Mutating a nanobody against a DUF4325 domain-containing protein

The starting design is a nanobody bound, in a model, to a largely helical surface of a DUF4325 domain-containing protein from the Terrabacteria group. Every structure and outcome here is a computational prediction, and none comes from an experiment.

Target sequence: MSNNEIKINIYNEVGGSAAVSDTDGQKVFEKINKALKAGNSVLLDFVNIDMVISAFLNTAVGQLYKENYSVEFLRSNVKTTNMKKDDWDILATVLKRAKEYYQNPEYREKLDEALKEELDNG

Starting nanobody: QVQLQESGGGLVQPGGSLRLSCAASGRIYEIIEASWFRQAPGKEREFVATANWIIGRTFYADSVQGRFTVSRDNAKNTVYLQMNSLKPEDTAVYYCAIDPLFGEAGDFGYWGQGTQVTVSS

Co-folded model of the target and the binder:
Amino acid sequence: MSNNEIKINIYNEVGGSAAVSDTDGQKVFEKINKALKAGNSVLLDFVNIDMVISAFLNTAVGQLYKENYSVEFLRSNVKTTNMKKDDWDILATVLKRAKEYYQNPEYREKLDEALKEELDNG
Amino acid sequence: QVQLQESGGGLVQPGGSLRLSCAASGRIYEIIEASWFRQAPGKEREFVATANWIIGRTFYADSVQGRFTVSRDNAKNTVYLQMNSLKPEDTAVYYCAIDPLFGEAGDFGYWGQGTQVTVSS
Repeated sequence: MSNNEIKINIYNEVGGSAAVSDTDGQKVFEKINKALKAGNSVLLDFVNIDMVISAFLNTAVGQLYKENYSVEFLRSNVKTTNMKKDDWDILATVLKRAKEYYQNPEYREKLDEALKEELDNG
Repeated sequence: QVQLQESGGGLVQPGGSLRLSCAASGRIYEIIEASWFRQAPGKEREFVATANWIIGRTFYADSVQGRFTVSRDNAKNTVYLQMNSLKPEDTAVYYCAIDPLFGEAGDFGYWGQGTQVTVSS
């Protein structure tokens, strides 16, 4: 089993300085997931990224919490570098929401029921 | 899944105003970030504006600073881009992305399909 750190250069994956597309988010997610399944860790390098939105981060990184990884495993094996403070704060929000939603089935069921009730009444 | 529908585009004279809407078709709890992008013919998609209400960040591309404003209406699951003092250079298809606090079935981050804005005499 490999234990290398796979560096993913976000600028190269998104093709520019703005990490804002769902398609690019999915591409990054798939690269992270492939590396983790091969037994490697991942370093997401945000060098030369001027702007990141939460929707991109949710697709690229938040989605990992839907997979069969523990929170501890993801914290140890998916790291970031060269993120601006504001972008890092957004990532922290994304990860907290993903953890709370995907790792707490009772909370997820209650939230889903509340949203369904509003759709049915609206 | 939640889907986004942009509207409010159209033809407008230079100096005019438009308000674009981006409405979610499903139910979302609270919109915490809204971002707008545009793509002119033959150009790459460019960032226009973003607002994140949890961390208090707003940011506008230099080309639209002072003319465009992002806002939200959580009761309608809708975000807006108010565009004032429009210029021919603003002509593009405009796209939105929103990130609610929680979405249907736990998916986060939703992307729109675009609306055309044309600024010409």

Residues are numbered sequentially along each chain, not by an antibody scheme. In CDR1, binder Glu33 hydrogen-bonds to target Ser54. In CDR2, binder Arg57 forms a salt bridge with target Asp87 and a hydrogen bond to the backbone of target Val52. CDR3 places Asp99 between the target's Ser54 and Arg97, and Phe108 against the target's Asn58, Arg97, Tyr101 and Tyr102. The framework also takes part, with Phe47 resting on target Met51. Each mutant is made from, and compared with, the best design so far, called the baseline.

1. A105S with G109I is favored by the calculation. Binder Gly109 only grazes target Asn58, whereas isoleucine rests against target Ala55. Position 105 stays at the edge of target Tyr101 as either alanine or serine. Elsewhere, binder Arg27 and Phe102 gain packing, and Pro100 loses its backbone hydrogen bond to target Arg97. The added nonpolar contact at 109 is a plausible source of the gain, though the mutations are not tested apart. Both enter the baseline.

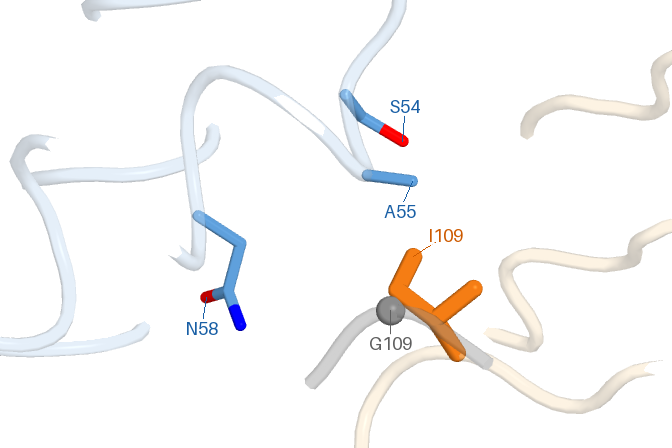
G109I is shown with target Ser54, Ala55 and Asn58, with the old side chain in gray, the new one in orange and target residues in blue. The close-ups each come from a single predicted structure, whose polar contacts are dashed; the text follows the consensus of the predictions, so the two can differ.

2. The calculation favors P100D. Binder Pro100 has no consistent contact with the target, and the aspartate only brushes target Arg97, while binder Arg27, Tyr29 and Phe102 each lose some packing. These contacts do not explain the gain. A freer backbone, or a negative charge near the arginine, might help. Asp100 is carried forward.

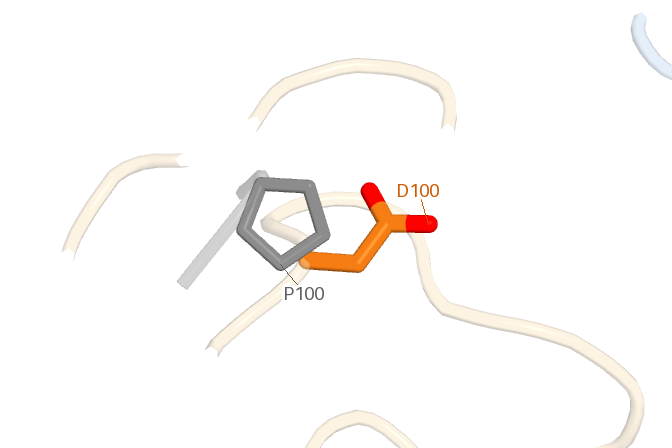
P100D is shown in close-up, with no target residue near enough to be drawn.

3. N52K, D99I and F108P together are strongly disfavored. No reliable binding arrangement is predicted, so the new contacts cannot be read. In the baseline, binder Asn52 lies against target Ile90, Asp99 bonds to target Ser54 and Arg97, and Phe108 meets target Arg97, Tyr101 and Tyr102. Isoleucine cannot make the aspartate's polar bonds, and proline has no aromatic face, but this mutant cannot apportion the damage. The baseline stands.

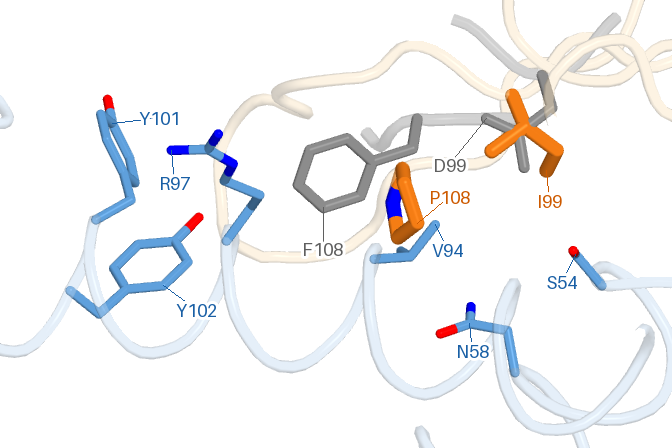
F108P and D99I are shown with target Ser54, Asn58, Val94, Arg97, Tyr101 and Tyr102.

4. The combination of D100P, S105A and G106P is heavily disfavored by the calculation. Binder Pro100 regains its backbone hydrogen bond to target Arg97, and Ala105 settles against target Tyr101. However, binder Gly106 makes backbone hydrogen bonds to target Tyr101 and Tyr102, and proline, which lacks an amide hydrogen, keeps only the latter. Binder Phe108 also comes away from target Tyr102. A stiffened loop may be responsible, along with the loss of Asp100. None of the mutations is kept.

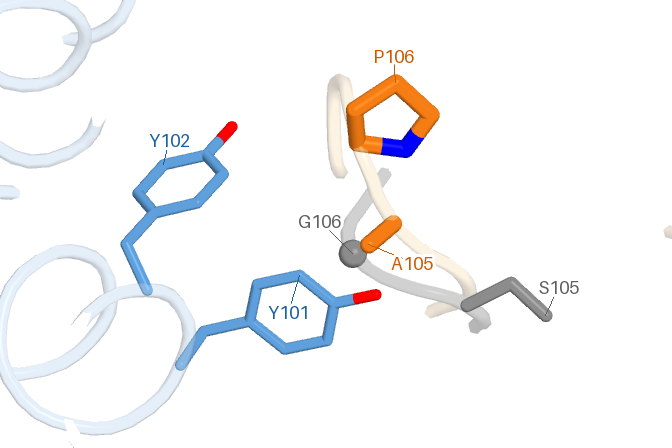
G106P and S105A are shown with target Tyr101 and Tyr102.

5. T50S, I55V and D107E make a mutant that the calculation favors. Binder Asp107 sits just at the reach of target Lys66, and glutamate, one methylene longer, forms a salt bridge with it. Binder Val55 preserves the isoleucine's contacts with target Asp86 and Ile90. Ser50 gives up the threonine's packing against target Met51 and most of that against Ile53, and binder Phe108 leaves target Tyr101. The salt bridge may outweigh these losses, although no mutant isolates it. All three mutations join the baseline.

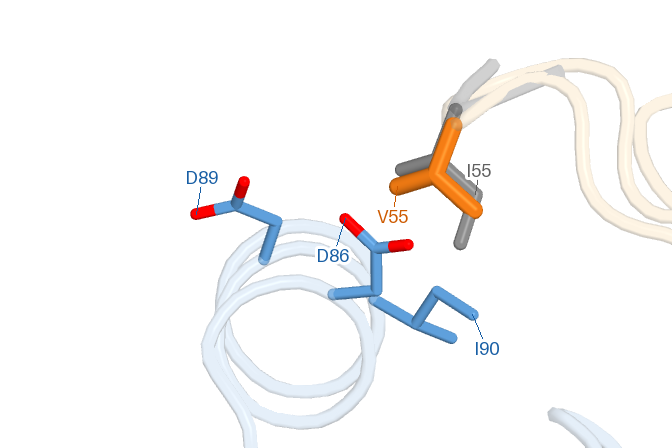
I55V is shown with target Asp86, Asp89 and Ile90.

6. Pairing V55R with F59N is strongly disfavored. Binder Arg55 forms salt bridges with target Asp86 and Asp89 but abandons the valine's contact with target Ile90. Binder Asn59 still meets target Met51, now with a small polar group in place of a ring. Exposed salt bridges compete with water and may not repay the lost hydrophobic contact. Either mutation could be the costly one, and both are dropped.

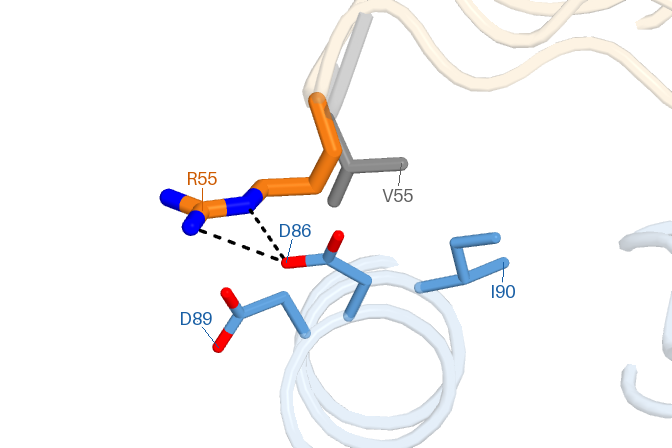
V55R is shown with target Asp86, Asp89 and Ile90.

7. The calculation weighs heavily against R27Y with R57K. Binder Tyr27 loses the arginine's contact with target Leu119. Binder Lys57 stays beside target Asp86 but forms neither the salt bridge to Asp87 nor the hydrogen bond to the Val52 backbone. The nanobody moves, gaining some packing while breaking the bonds from its Asp99 to target Arg97 and from its Gly106 to target Tyr101 and Tyr102. Arginine's broad guanidinium group probably bridges partners that lysine cannot, though the change at 27 may contribute. The baseline is retained.

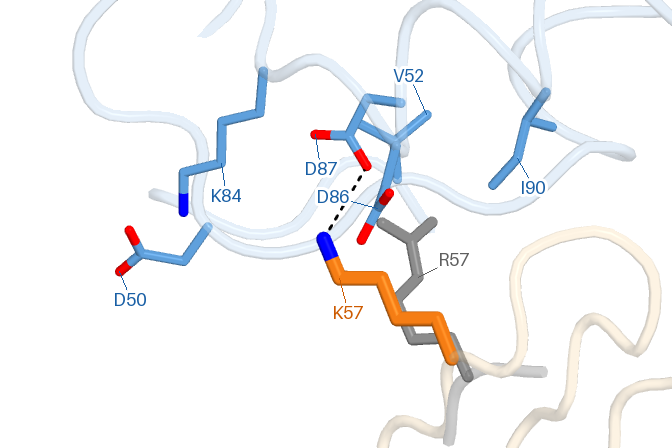
R57K is shown with target Asp50, Val52, Lys84, Asp86, Asp87 and Ile90.

8. F108L is strongly disfavored. Binder Phe108 lies against target Arg97 and Tyr102, while leucine finds no lasting contact. The nanobody repositions and makes some new contacts, but loses others, including the hydrogen bond from its Gly106 to target Tyr101. Since this is the only mutation, hydrophobicity alone seems insufficient here: a flat aromatic ring likely fits the arginine and tyrosine better. Phe108 stays.

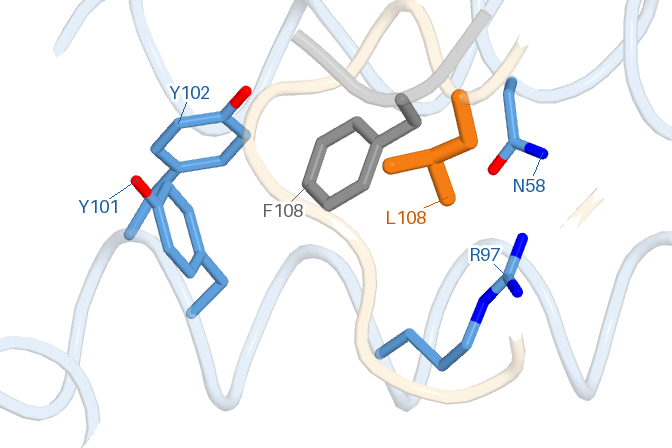
F108L is shown with target Asn58, Arg97, Tyr101 and Tyr102.

9. Y29F is neither favored nor disfavored. Removing the hydroxyl from binder Tyr29 ends its contact with target Leu115, and binder Arg27 also parts from target Leu119. These CDR1 contacts appear to contribute little. With no clear gain, the baseline keeps tyrosine.

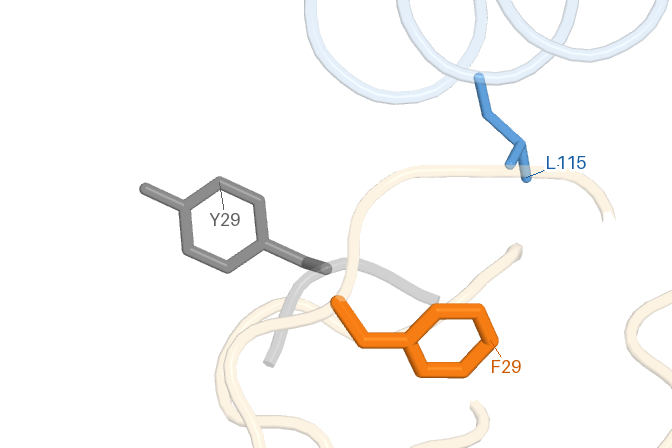
Y29F is shown with target Leu115.

10. V55Y with L101V is disfavored by a wide margin. Binder Tyr55 keeps contact with target Ile90, trades Asp86 for Asp89, and hydrogen-bonds to target Thr93 and the Asp89 backbone. Binder residue 101 goes from skimming target Thr93 and Arg97 to skimming only Arg97, and binder Asn52 loses target Ile90. The new bonds do not account for the result. The large ring may crowd CDR2, or the branched valine may distort CDR3. Neither mutation is kept.

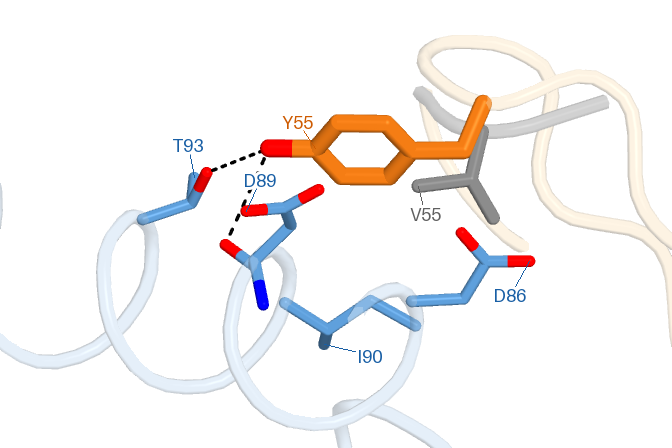
V55Y is shown with target Asp86, Asp89, Ile90 and Thr93.

11. The calculation is essentially indifferent to F59L. Binder Leu59 covers target Met51 as phenylalanine does, while binder Phe47 picks up target Ile53 and Phe108 regains target Tyr101. A flexible methionine can plausibly accommodate either nonpolar shape, so a ring seems optional here. The baseline is unchanged.

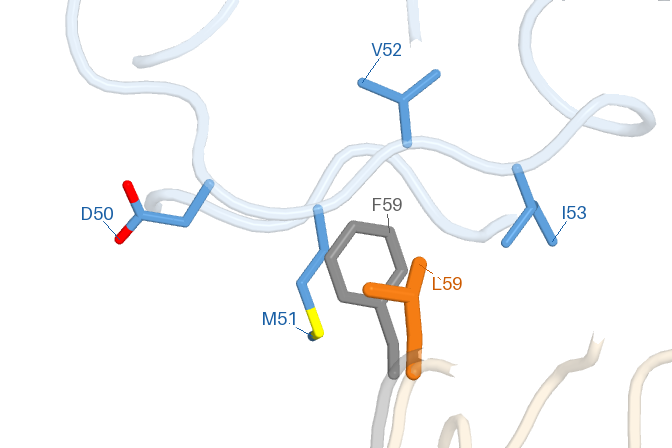
F59L is shown with target Asp50, Met51, Val52 and Ile53.

12. On its own, D99A is strongly disfavored. Binder Asp99 hydrogen-bonds to target Ser54 and forms a salt bridge with target Arg97. Alanine does neither and merely grazes the serine. With no other contacts changing, this points to the carboxylate as an anchor, and it may partly explain mutant 3. Asp99 is retained.

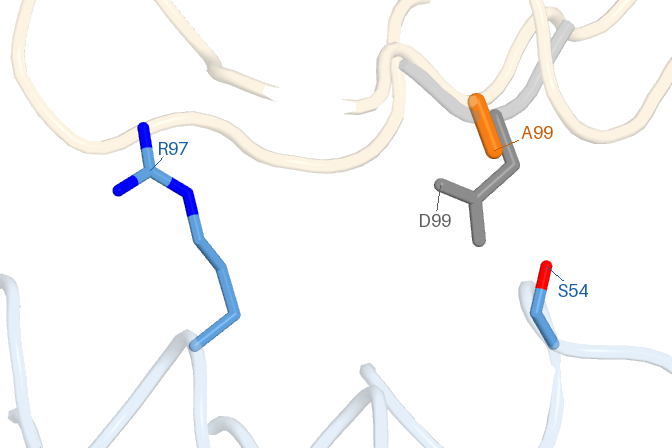
D99A is shown with target Ser54 and Arg97.

13. Y29R with S105T comes out about level with the baseline. Binder Arg29 exchanges the tyrosine's packing against target Leu115 for glancing contacts with Leu111 and Leu115. Binder Thr105 stays near target Tyr101 and also brushes Asp112 and Leu115, while binder Arg27 and Glu104 move against that leucine. As in mutant 9, this edge of the interface seems tolerant. The mutations are not adopted.

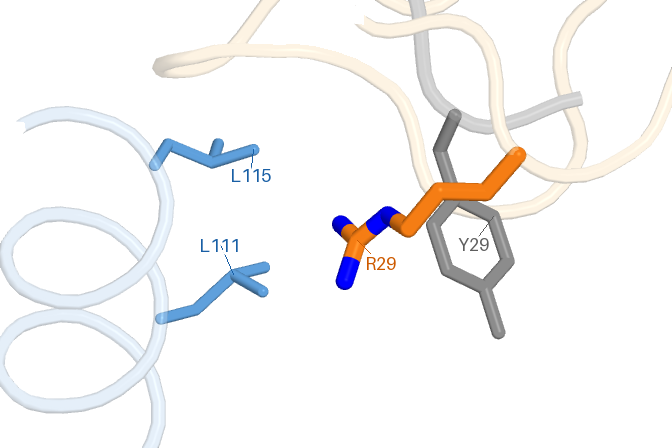
Y29R is shown with target Leu111 and Leu115.

14. The calculation strongly disfavors D99A combined with F108I. Binder Ala99 again lacks the bonds to target Ser54 and Arg97. Binder Ile108 touches target Asn58 and Arg97 but loses the phenylalanine's contact with Tyr102. D99A is already very costly alone, so this shows only that isoleucine at 108 does not rescue it. The baseline holds.

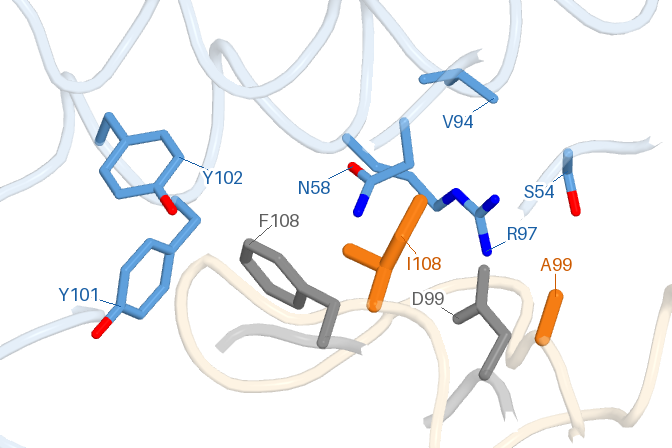
F108I and D99A are shown with target Ser54, Asn58, Val94, Arg97, Tyr101 and Tyr102.

15. Together, I54G, D100P and G103S are heavily disfavored. Binder Gly54 loses the isoleucine's light touch on target Thr93, Ser103 adds a faint contact with target Leu111, and Pro100 restores its backbone hydrogen bond to target Arg97. Such modest changes do not explain so large a drop. Reversing the favored P100D may contribute, as may altered loop flexibility from adding one glycine and removing another. All three mutations are discarded.

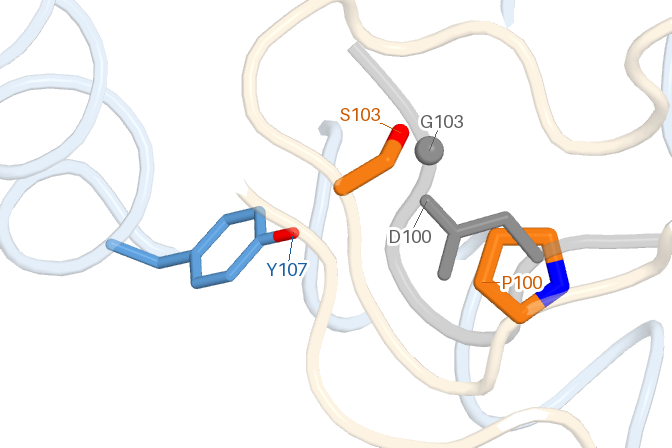
G103S and D100P are shown with target Tyr107.

The best design is mutant 5, which carries T50S, I55V, P100D, A105S, D107E and G109I. The calculation favors it greatly over the start and predicts its interface with confidence.

Final nanobody: QVQLQESGGGLVQPGGSLRLSCAASGRIYEIIEASWFRQAPGKEREFVASANWIVGRTFYADSVQGRFTVSRDNAKNTVYLQMNSLKPEDTAVYYCAIDDLFGESGEFIYWGQGTQVTVSS

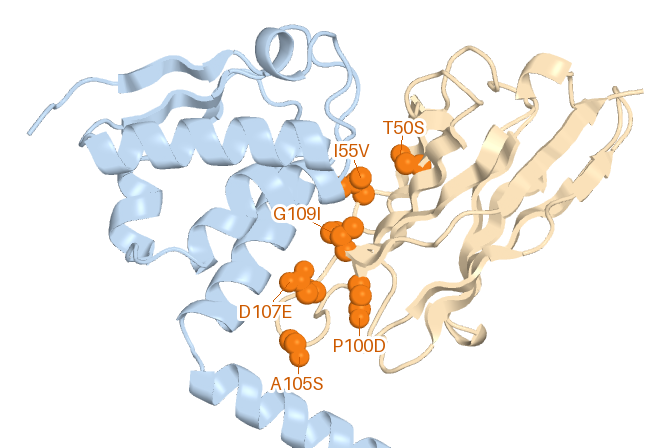
The final complex is shown with the target in pale blue, the binder in pale orange and the side chains that differ from the start as orange spheres.

Against this target, the predictions most clearly favor two binder side chains: a carboxylate at 99 linking target Ser54 and Arg97, and an aromatic ring at 108 against target Arg97 and Tyr102. They also prefer aspartate to proline at 100, for reasons the contacts leave open. Binder Glu33 bonds to target Ser54 in both the starting and final models, but is never mutated.

With less certainty, because these positions change only in groups, the predictions favor a binder with arginine at 57 for target Val52 and Asp87, a compact aliphatic residue at 55 for Ile90, glycine at 106 beside Tyr101 and Tyr102, glutamate at 107 for Lys66, and isoleucine at 109 for Ala55 and Asn58. Binder position 59 accepts phenylalanine or leucine over target Met51, and positions 29 and 105 appear permissive.

The predictions argue against removing either anchor, adding proline at 100 or 106, or placing a large side chain at 55 for the sake of extra polar bonds.